# Substitutions in a nanobody against a DNA-binding protein

The target, a DNA-binding protein: MVKDNETVIQEFNELVNMSASELEQWLKSEDSTSSGWSKDDGSGETVGHDSGRKIIEILKKNPKKDPEGYEQDDIDHMRKVVAYCKRHLAQEEKAKKDTDSKSYKSLKNWGHDALKA

The starting nanobody, numbered sequentially rather than by an antibody scheme: QVQLVESGGGLVQPGGSLRLSCAASGFTIDDYFMTWVRQAPGKGPEWIAVIFADWTFPRTDSTKGRFTISRDNAKNTLYLQMTSLKPEDTALYYCAKISMSGEEIEYRGPGTQVTVSS

Computed backbone of the complex, before any changes:
């Protein structure tokens, strides 16, 4: 079933349990950075790190989390975040148990700290 | 077990078009980040684009607008539609399943060769 915008917003706000400030600090850490595939132009950024920056922007634009306060481009990204977090959490137990795991660190790039759940 | 098998490569003239296919088995491609990567002689690998659910993320500027990643969930198959082909697009093209961390290739296929002769 294709999720409507209201459901996506609700699930995003449940799954993204890090504040903009917490996520901003996390993305500055070396642990948030991976050596994934990069473009020849040297950008080097991974999909997860890019997602985290967009999440920070979404959280800062609408700090009250007003359901009518989100732009459609932001809702489109929120839909990706919900899909990622749900699929990841359903398939990987390490995110729940080991803060040194790539699963735990990767979920934090997407705004989800498994220790806070 | 996981298997990825690419097809559709071959020799094509500049300006031509080609569609690559990647048949997947052992997992559901809709559940993971999937990508097409190309490897040309003497160059590092280039990620062309990533697809997750129904969203795509272009990764290589030189192919943006010419190459389109897509999939057919009923056939569990990933596609790369290539148009306006140039000699510099000559490479081995392979599809890959990316880990749920979104940062590593877990499995790749053997690839299919695309040769664009001038």
């Amino acid at each position: 079933m294709v999720k409507d915008n209201e459901t996506v917003i609700q699930e995003f706000n449940e799954l993204v349990n890090m504040s903009a400030s917490e996520l901003e600090q996390w993305l500055k850490s070396e642990d948030s950075t991976s050596s994934g595939w990069s473009k020849d132009d040297g950008s080097g950024e991974t999909v997860g790190h890019d997602s985290g920056r967009k999440i920070i922007e979404i959280l800062k634009k609408n700090p009250k989390k007003d359901p009518e306060g989100y732009e459609q481009d932001d809702i489109d990204h929120m839909r990706k975040v919900v899909a990622y977090c749900k699929r990841h959490l359903a398939q990987e137990e390490k995110a729940k148990k080991d803060t040194d795991s790539k699963s735990y660190k990767s979920l934090k790039n997407w705004g989800h700290d498994a220790l806070k759940a | 077990q996981v298997q990825l098998v690419e097809s559709g490569g071959g020799l094509v003239q500049p300006g031509g078009s080609l569609r690559l296919s990647c048949a997947a088995s052992g997992f559901t491609i809709d559940d993971y980040f999937m990508t097409w990567v190309r490897q040309a002689p003497g160059k590092g690998p280039e990620w062309i684009a990533v697809i997750f659910a129904d969203w795509t993320f272009p990764r290589t500027d030189s192919t943006k607008g010419r190459f389109t990643i897509s999939r057919d969930n009923a056939k569990n198959t990933l596609y790369l539609q290539m148009t306006s082909l140039k000699p510099e697009d000559t490479a081995l093209y392979y599809c890959a399943k990316i880990s749920m961390s979104g940062e590593e290739i877990e499995y790749r296929g053997p690839g299919t060769q695309v040769t664009v002769s001038s």

All structures and effects on binding described here were computed, not measured.

## V50W and F57W

Placing tryptophan at CDR2 positions 50 and 57 left predicted affinity about level. Neither original residue had a steady contact, whereas W50 lay against target T46 and V47, and W57 also reached V47. Losses elsewhere, including the salt bridge from binder D31 to target R87, may have offset the new packing. The starting design remained the incumbent.

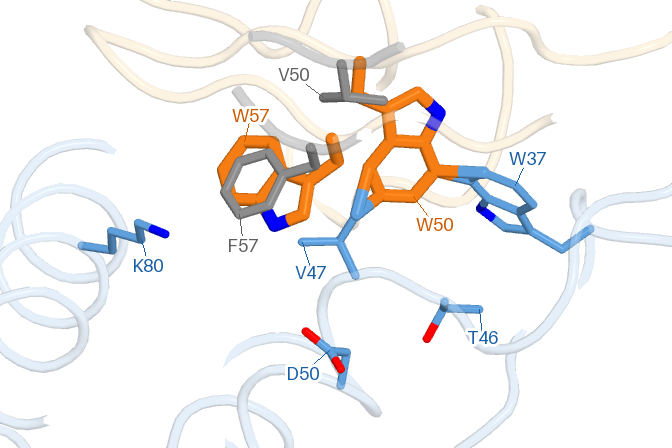
F57W and V50W near target T46, V47 and K80, with old side chains gray, new ones orange and target residues blue. Only one of the repeated predictions is pictured each time, with dashes for its possible hydrogen bonds; the text goes by what most predictions agree on, which may be fewer bonds.

## F33W and R59Y

This variant, with F33W in CDR1 and R59Y in CDR2, was inferior by the score and was dropped. F33 had nestled against target V47, Y84 and W110, while R59 had hydrogen-bonded to the backbone of target E45. No reliable pose emerged, so crowding by the larger ring and loss of the hydrogen bond were only possible explanations.

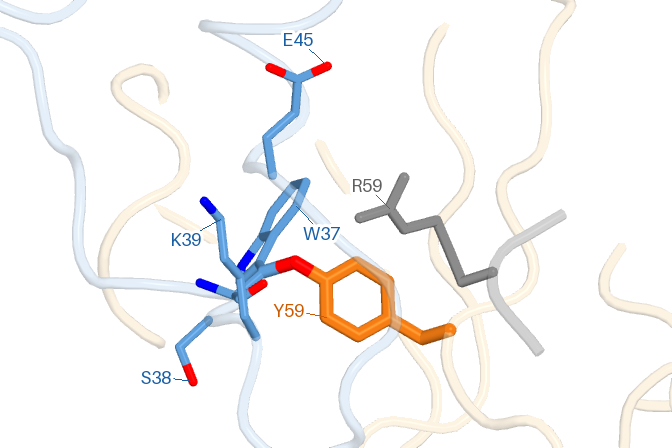
R59Y beside target W37, S38, K39 and E45.

## S101Y

The CDR3 substitution S101Y made no appreciable difference to the score and was not kept. Serine had touched target K102 and made a backbone hydrogen bond to S106. Tyrosine spread across target E92, K102 and S103, but that bond disappeared, as did the binder's D31 salt bridge. The larger side chain seemed to trade some contacts for others.

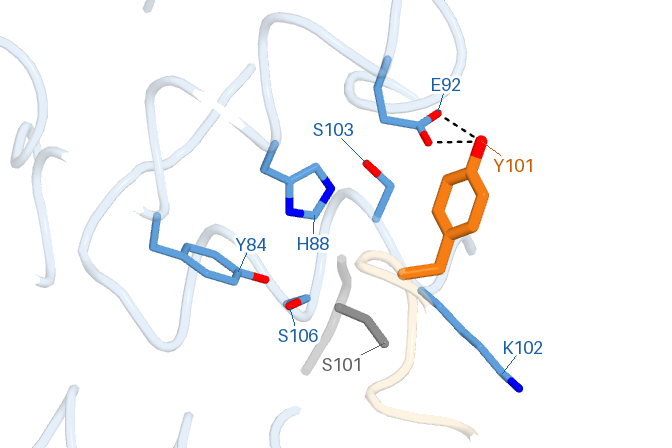
S101Y among target E92, K102, S103 and S106.

## G102V

With G102V in CDR3, the nanobody was about as likely to bind, by the model, and the incumbent stayed. Valine added packing against target K102 where glycine had no steady partner, while binder D31 lost its salt bridge. This pose apparently had room for a small branched side chain.

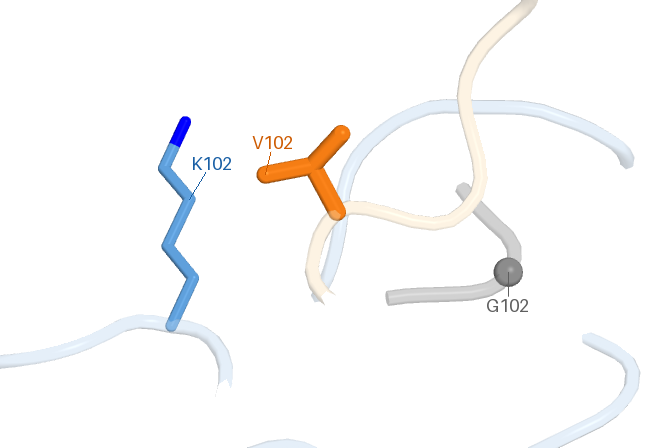
G102V next to target K102, with the old binder overlaid on the new pose.

## D31Q

The calculation was indifferent to D31Q in CDR1, which was not carried forward. Aspartate had formed a salt bridge with target R87, and neutral glutamine only grazed R87 and Q91. That charge pair probably contributed little here, as is common for surface salt bridges competing with water.

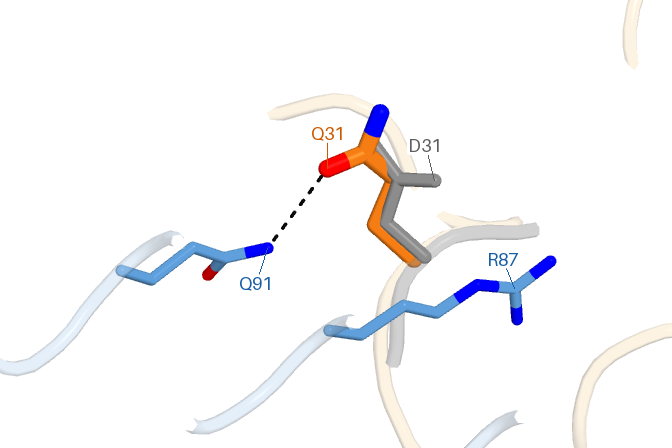
D31Q facing target R87 and Q91.

## F52L

Predicted affinity held steady with F52L in CDR2, leaving the incumbent in place. Phenylalanine had covered target A83, Y84 and R87 along a helix, but leucine reached only Y84. Binder M100 also lost its backbone hydrogen bond to that tyrosine. The contacts did not explain why the thinner interface carried no evident cost.

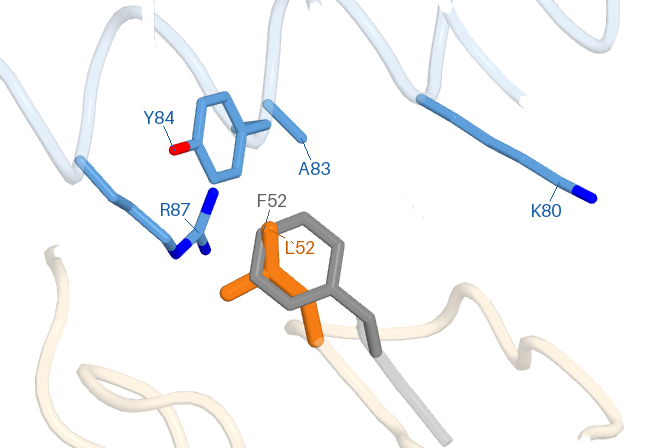
F52L against target A83, Y84 and R87.

## W55E

W55E in CDR2 came out roughly even by the score and was not adopted. Tryptophan and glutamate both rested against target K80, and the new negative charge formed no salt bridge with it. Placing opposite charges close together was not enough to improve the prediction.

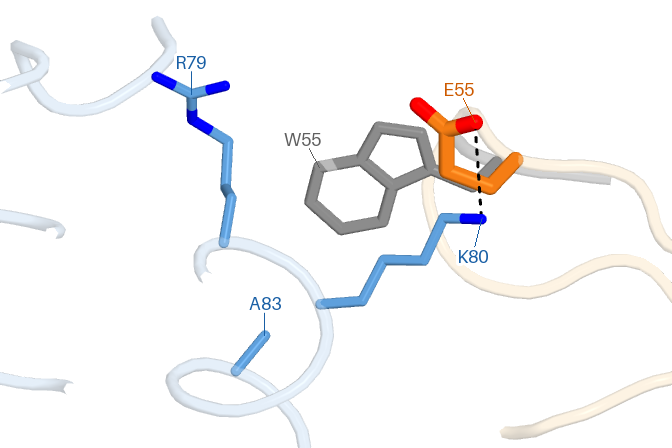
W55E alongside target R79, K80 and A83.

## F52R and E103L

Combining F52R in CDR2 with E103L in CDR3 was predicted to impair binding severely, and the pair was discarded. F52 had packed against target A83, Y84 and R87, while E103 had only brushed target S34, G36 and S106. The variant could not be placed with confidence. Arginine may have been repelled by target R87, but an effect of the leucine could not be excluded.

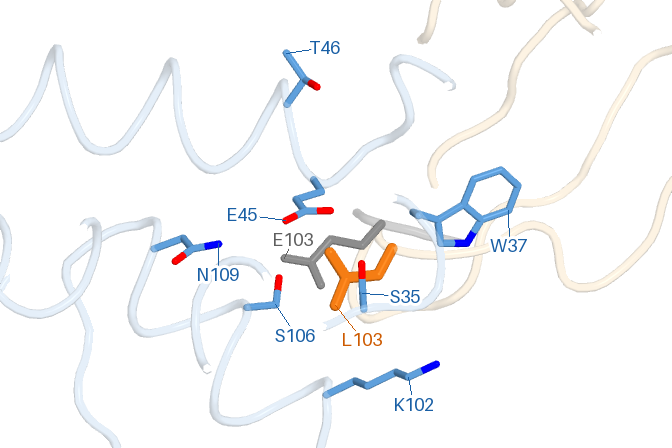
E103L near target S35, W37, S106 and N109.

## V50W, S99D and S101Y

Predicted affinity rose when V50W in CDR2 was joined by S99D and S101Y in CDR3, and this variant became the incumbent. The pose shifted, and previously idle positions engaged: W50 packed against target T46 and V47, and D99 formed a salt bridge with target K102.

Y101 reached much farther than serine, contacting target H88, E92, K102, S103 and S106. It also hydrogen-bonded to E92 and made a backbone hydrogen bond to Y84. A broad ring with a polar tip suits such a mixed surface. Although V50W and S101Y had appeared in neutral variants, S99D was never tested alone, so the gain could be assigned only to the combination.

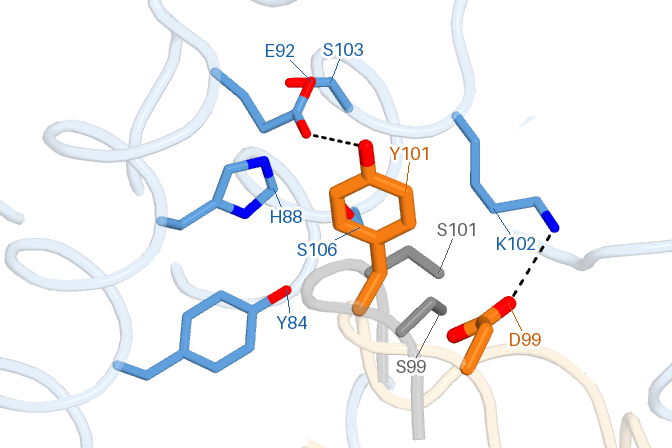
S101Y and S99D with target Y84, H88, E92 and K102.

## F33L, W50V and Y101S

The calculation disfavored F33L in CDR1 together with the reversions W50V and Y101S, so the incumbent stood. The pose moved again. Position 33 left target V47 and Y84 for W37, V50 made no steady contact, and S101 exchanged tyrosine's broad network for contacts with target G36 and K102. Retaining D99 did not make up for removing these rings, though their individual contributions stayed unresolved.

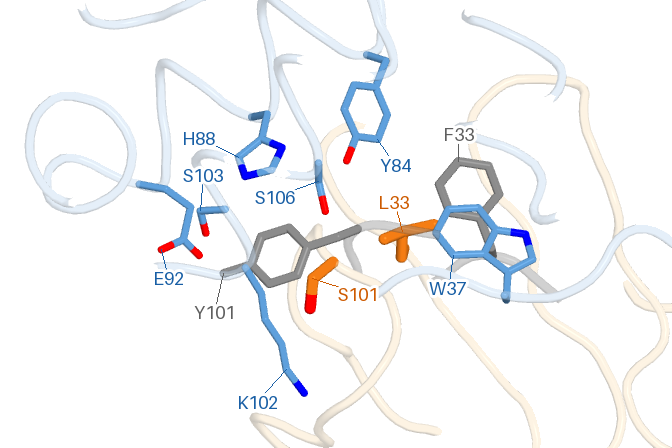
Y101S and F33L with target W37, Y84, H88 and K102.

## D54E and F57W

The CDR2 pair D54E and F57W was superior by the score and was carried forward. Position 54 had no steady contact before or after. F57 had touched target V47, K80 and W110, while W57 kept only K80.

The benefit may have arisen elsewhere: binder W50 gained packing and R59 a salt bridge with target D50, and the backbone of binder G102 hydrogen-bonded to that of target V47. Neither substitution was isolated, and F57W had earlier been part of a neutral variant, so context probably mattered.

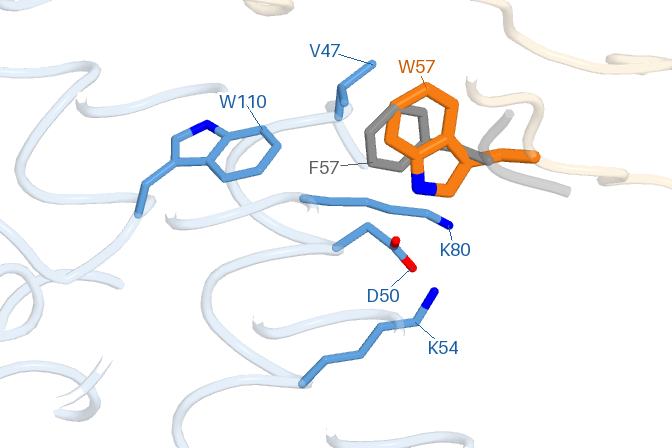
F57W near target V47, D50, K80 and W110.

## E104Y

Predicted affinity fell with E104Y in CDR3, and glutamate was retained. Both side chains lay against target G36, but tyrosine could not replace the salt bridge to target K102. Binder D99 lost its bridge to that lysine too, suggesting that the acidic residues worked together to hold it.

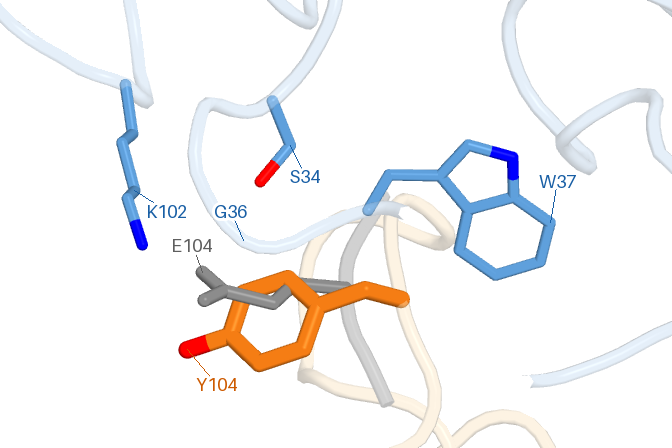
E104Y beside target G36, W37 and K102.

## F52D, M100L and E104V

A variant carrying F52D in CDR2 plus M100L and E104V in CDR3 was less likely to bind, by the model, and was set aside. D52 replaced packing against target R87 with a salt bridge, but binder D31 lost its own bridge to that arginine. Position 100 made only glancing contacts either way. V104 touched target S35 and gave up the bridge to K102, a plausible cost given E104Y, although the other substitutions could have contributed.

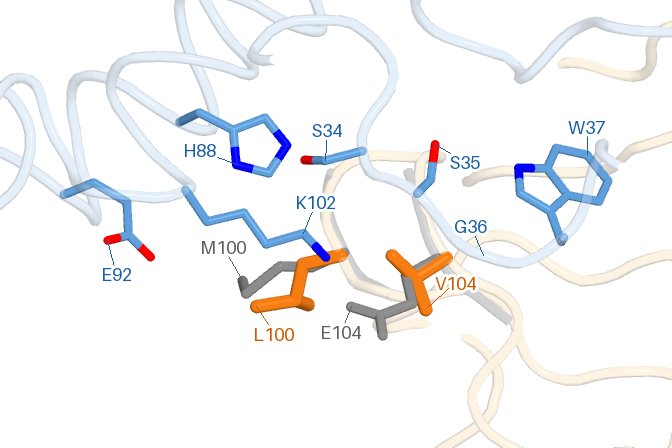
E104V and M100L with target S35, H88, E92 and K102.

## F52W

On its own, F52W in CDR2 was predicted to improve binding, giving a new incumbent. Since the earlier change of pose, F52 had packed only against target R87. Tryptophan instead reached target A83 and Y84, and binder M100 gained a backbone hydrogen bond to target H88. The larger ring plausibly spanned a gap to this nonpolar patch of the helix.

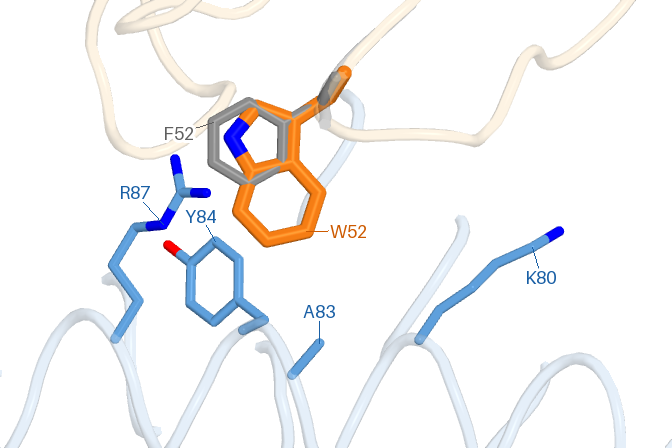
F52W against target A83, Y84 and R87.

## G102W

G102W in CDR3 was strongly disfavored by the calculation and was rejected. Glycine had made a backbone-to-backbone hydrogen bond with target V47. Tryptophan instead packed against target V47, Y84 and W110, while binder F33 lost contact with Y84 and M100 lost its bond to target H88. Valine had been tolerated in the starting pose, so the likely problem was this much bulk in the rearranged interface.

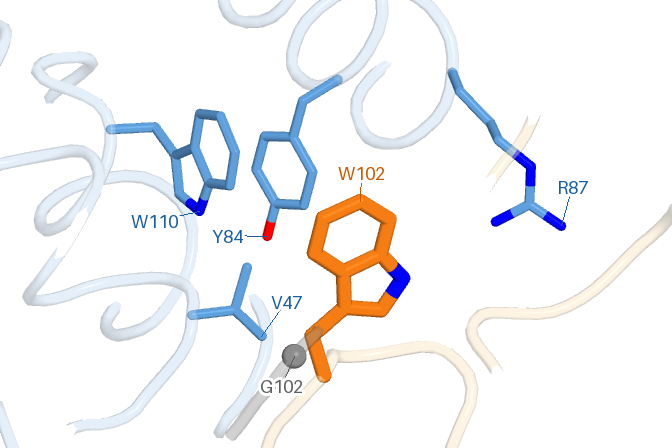
G102W among target V47, Y84 and W110.

## D30L, R59F and Y101L

Predicted affinity dropped sharply with D30L, R59F and Y101L, one in each CDR, and the incumbent was kept. D30 had merely skimmed target R87, and L30 had no steady partner. F59 touched target E45 but lacked arginine's salt bridges to E45 and D50. L101 preserved much of tyrosine's packing but lost target S103 and the hydrogen bond to E92. Binder G102 also lost its backbone bond. Stripping out polar interactions probably hurt, though no single substitution could be blamed.

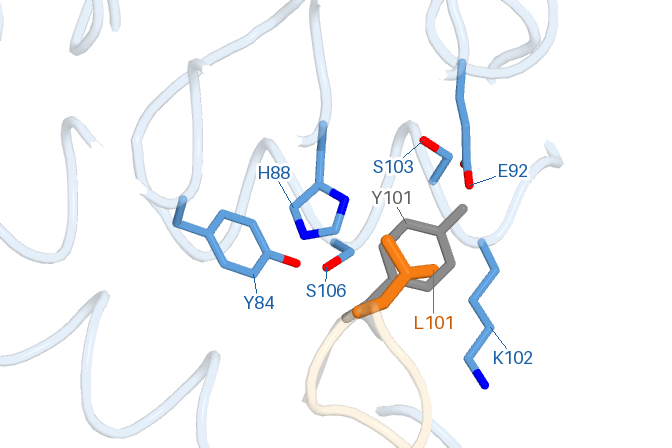
Y101L with target H88, E92, K102 and S106.

## The final design and what the target wants

The best design overall carried V50W, F52W, D54E, F57W, S99D and S101Y. It was far superior to the start by the score, and its interface was predicted with confidence.

Its sequence: QVQLVESGGGLVQPGGSLRLSCAASGFTIDDYFMTWVRQAPGKGPEWIAWIWAEWTWPRTDSTKGRFTISRDNAKNTLYLQMTSLKPEDTALYYCAKIDMYGEEIEYRGPGTQVTVSS

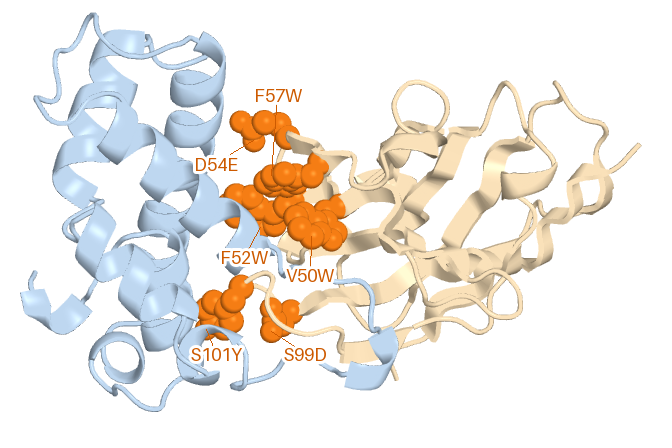
The final complex, with the target pale blue, the binder pale orange and side chains that differ from the start as orange spheres.

The predictions favored aromatic packing at the center: binder F33 against target V47 and Y84, W50 against T46 and V47, and W52 against A83 and Y84. Of the retained substitutions, only F52W showed a benefit in isolation. Binder W55 and W57 covered target K80, although glutamate was tolerated at 55 in the starting design.

Around that center, they favored matched polar groups: acidic D99 and E104 for target K102, basic R59 for target E45 and D50, and Y101 to pack against target H88 while hydrogen-bonding to E92. Glycine at binder position 102 suited the close backbone approach to target V47.

By the model, the clearest things to avoid were tryptophan at 102 and loss of the acid at 104. Charged residues at 52, and replacements for F33, R59 or Y101, were also disfavored, but were tested only in combinations. Extra packing was no guarantee of higher predicted affinity, particularly when it displaced existing hydrogen bonds or salt bridges.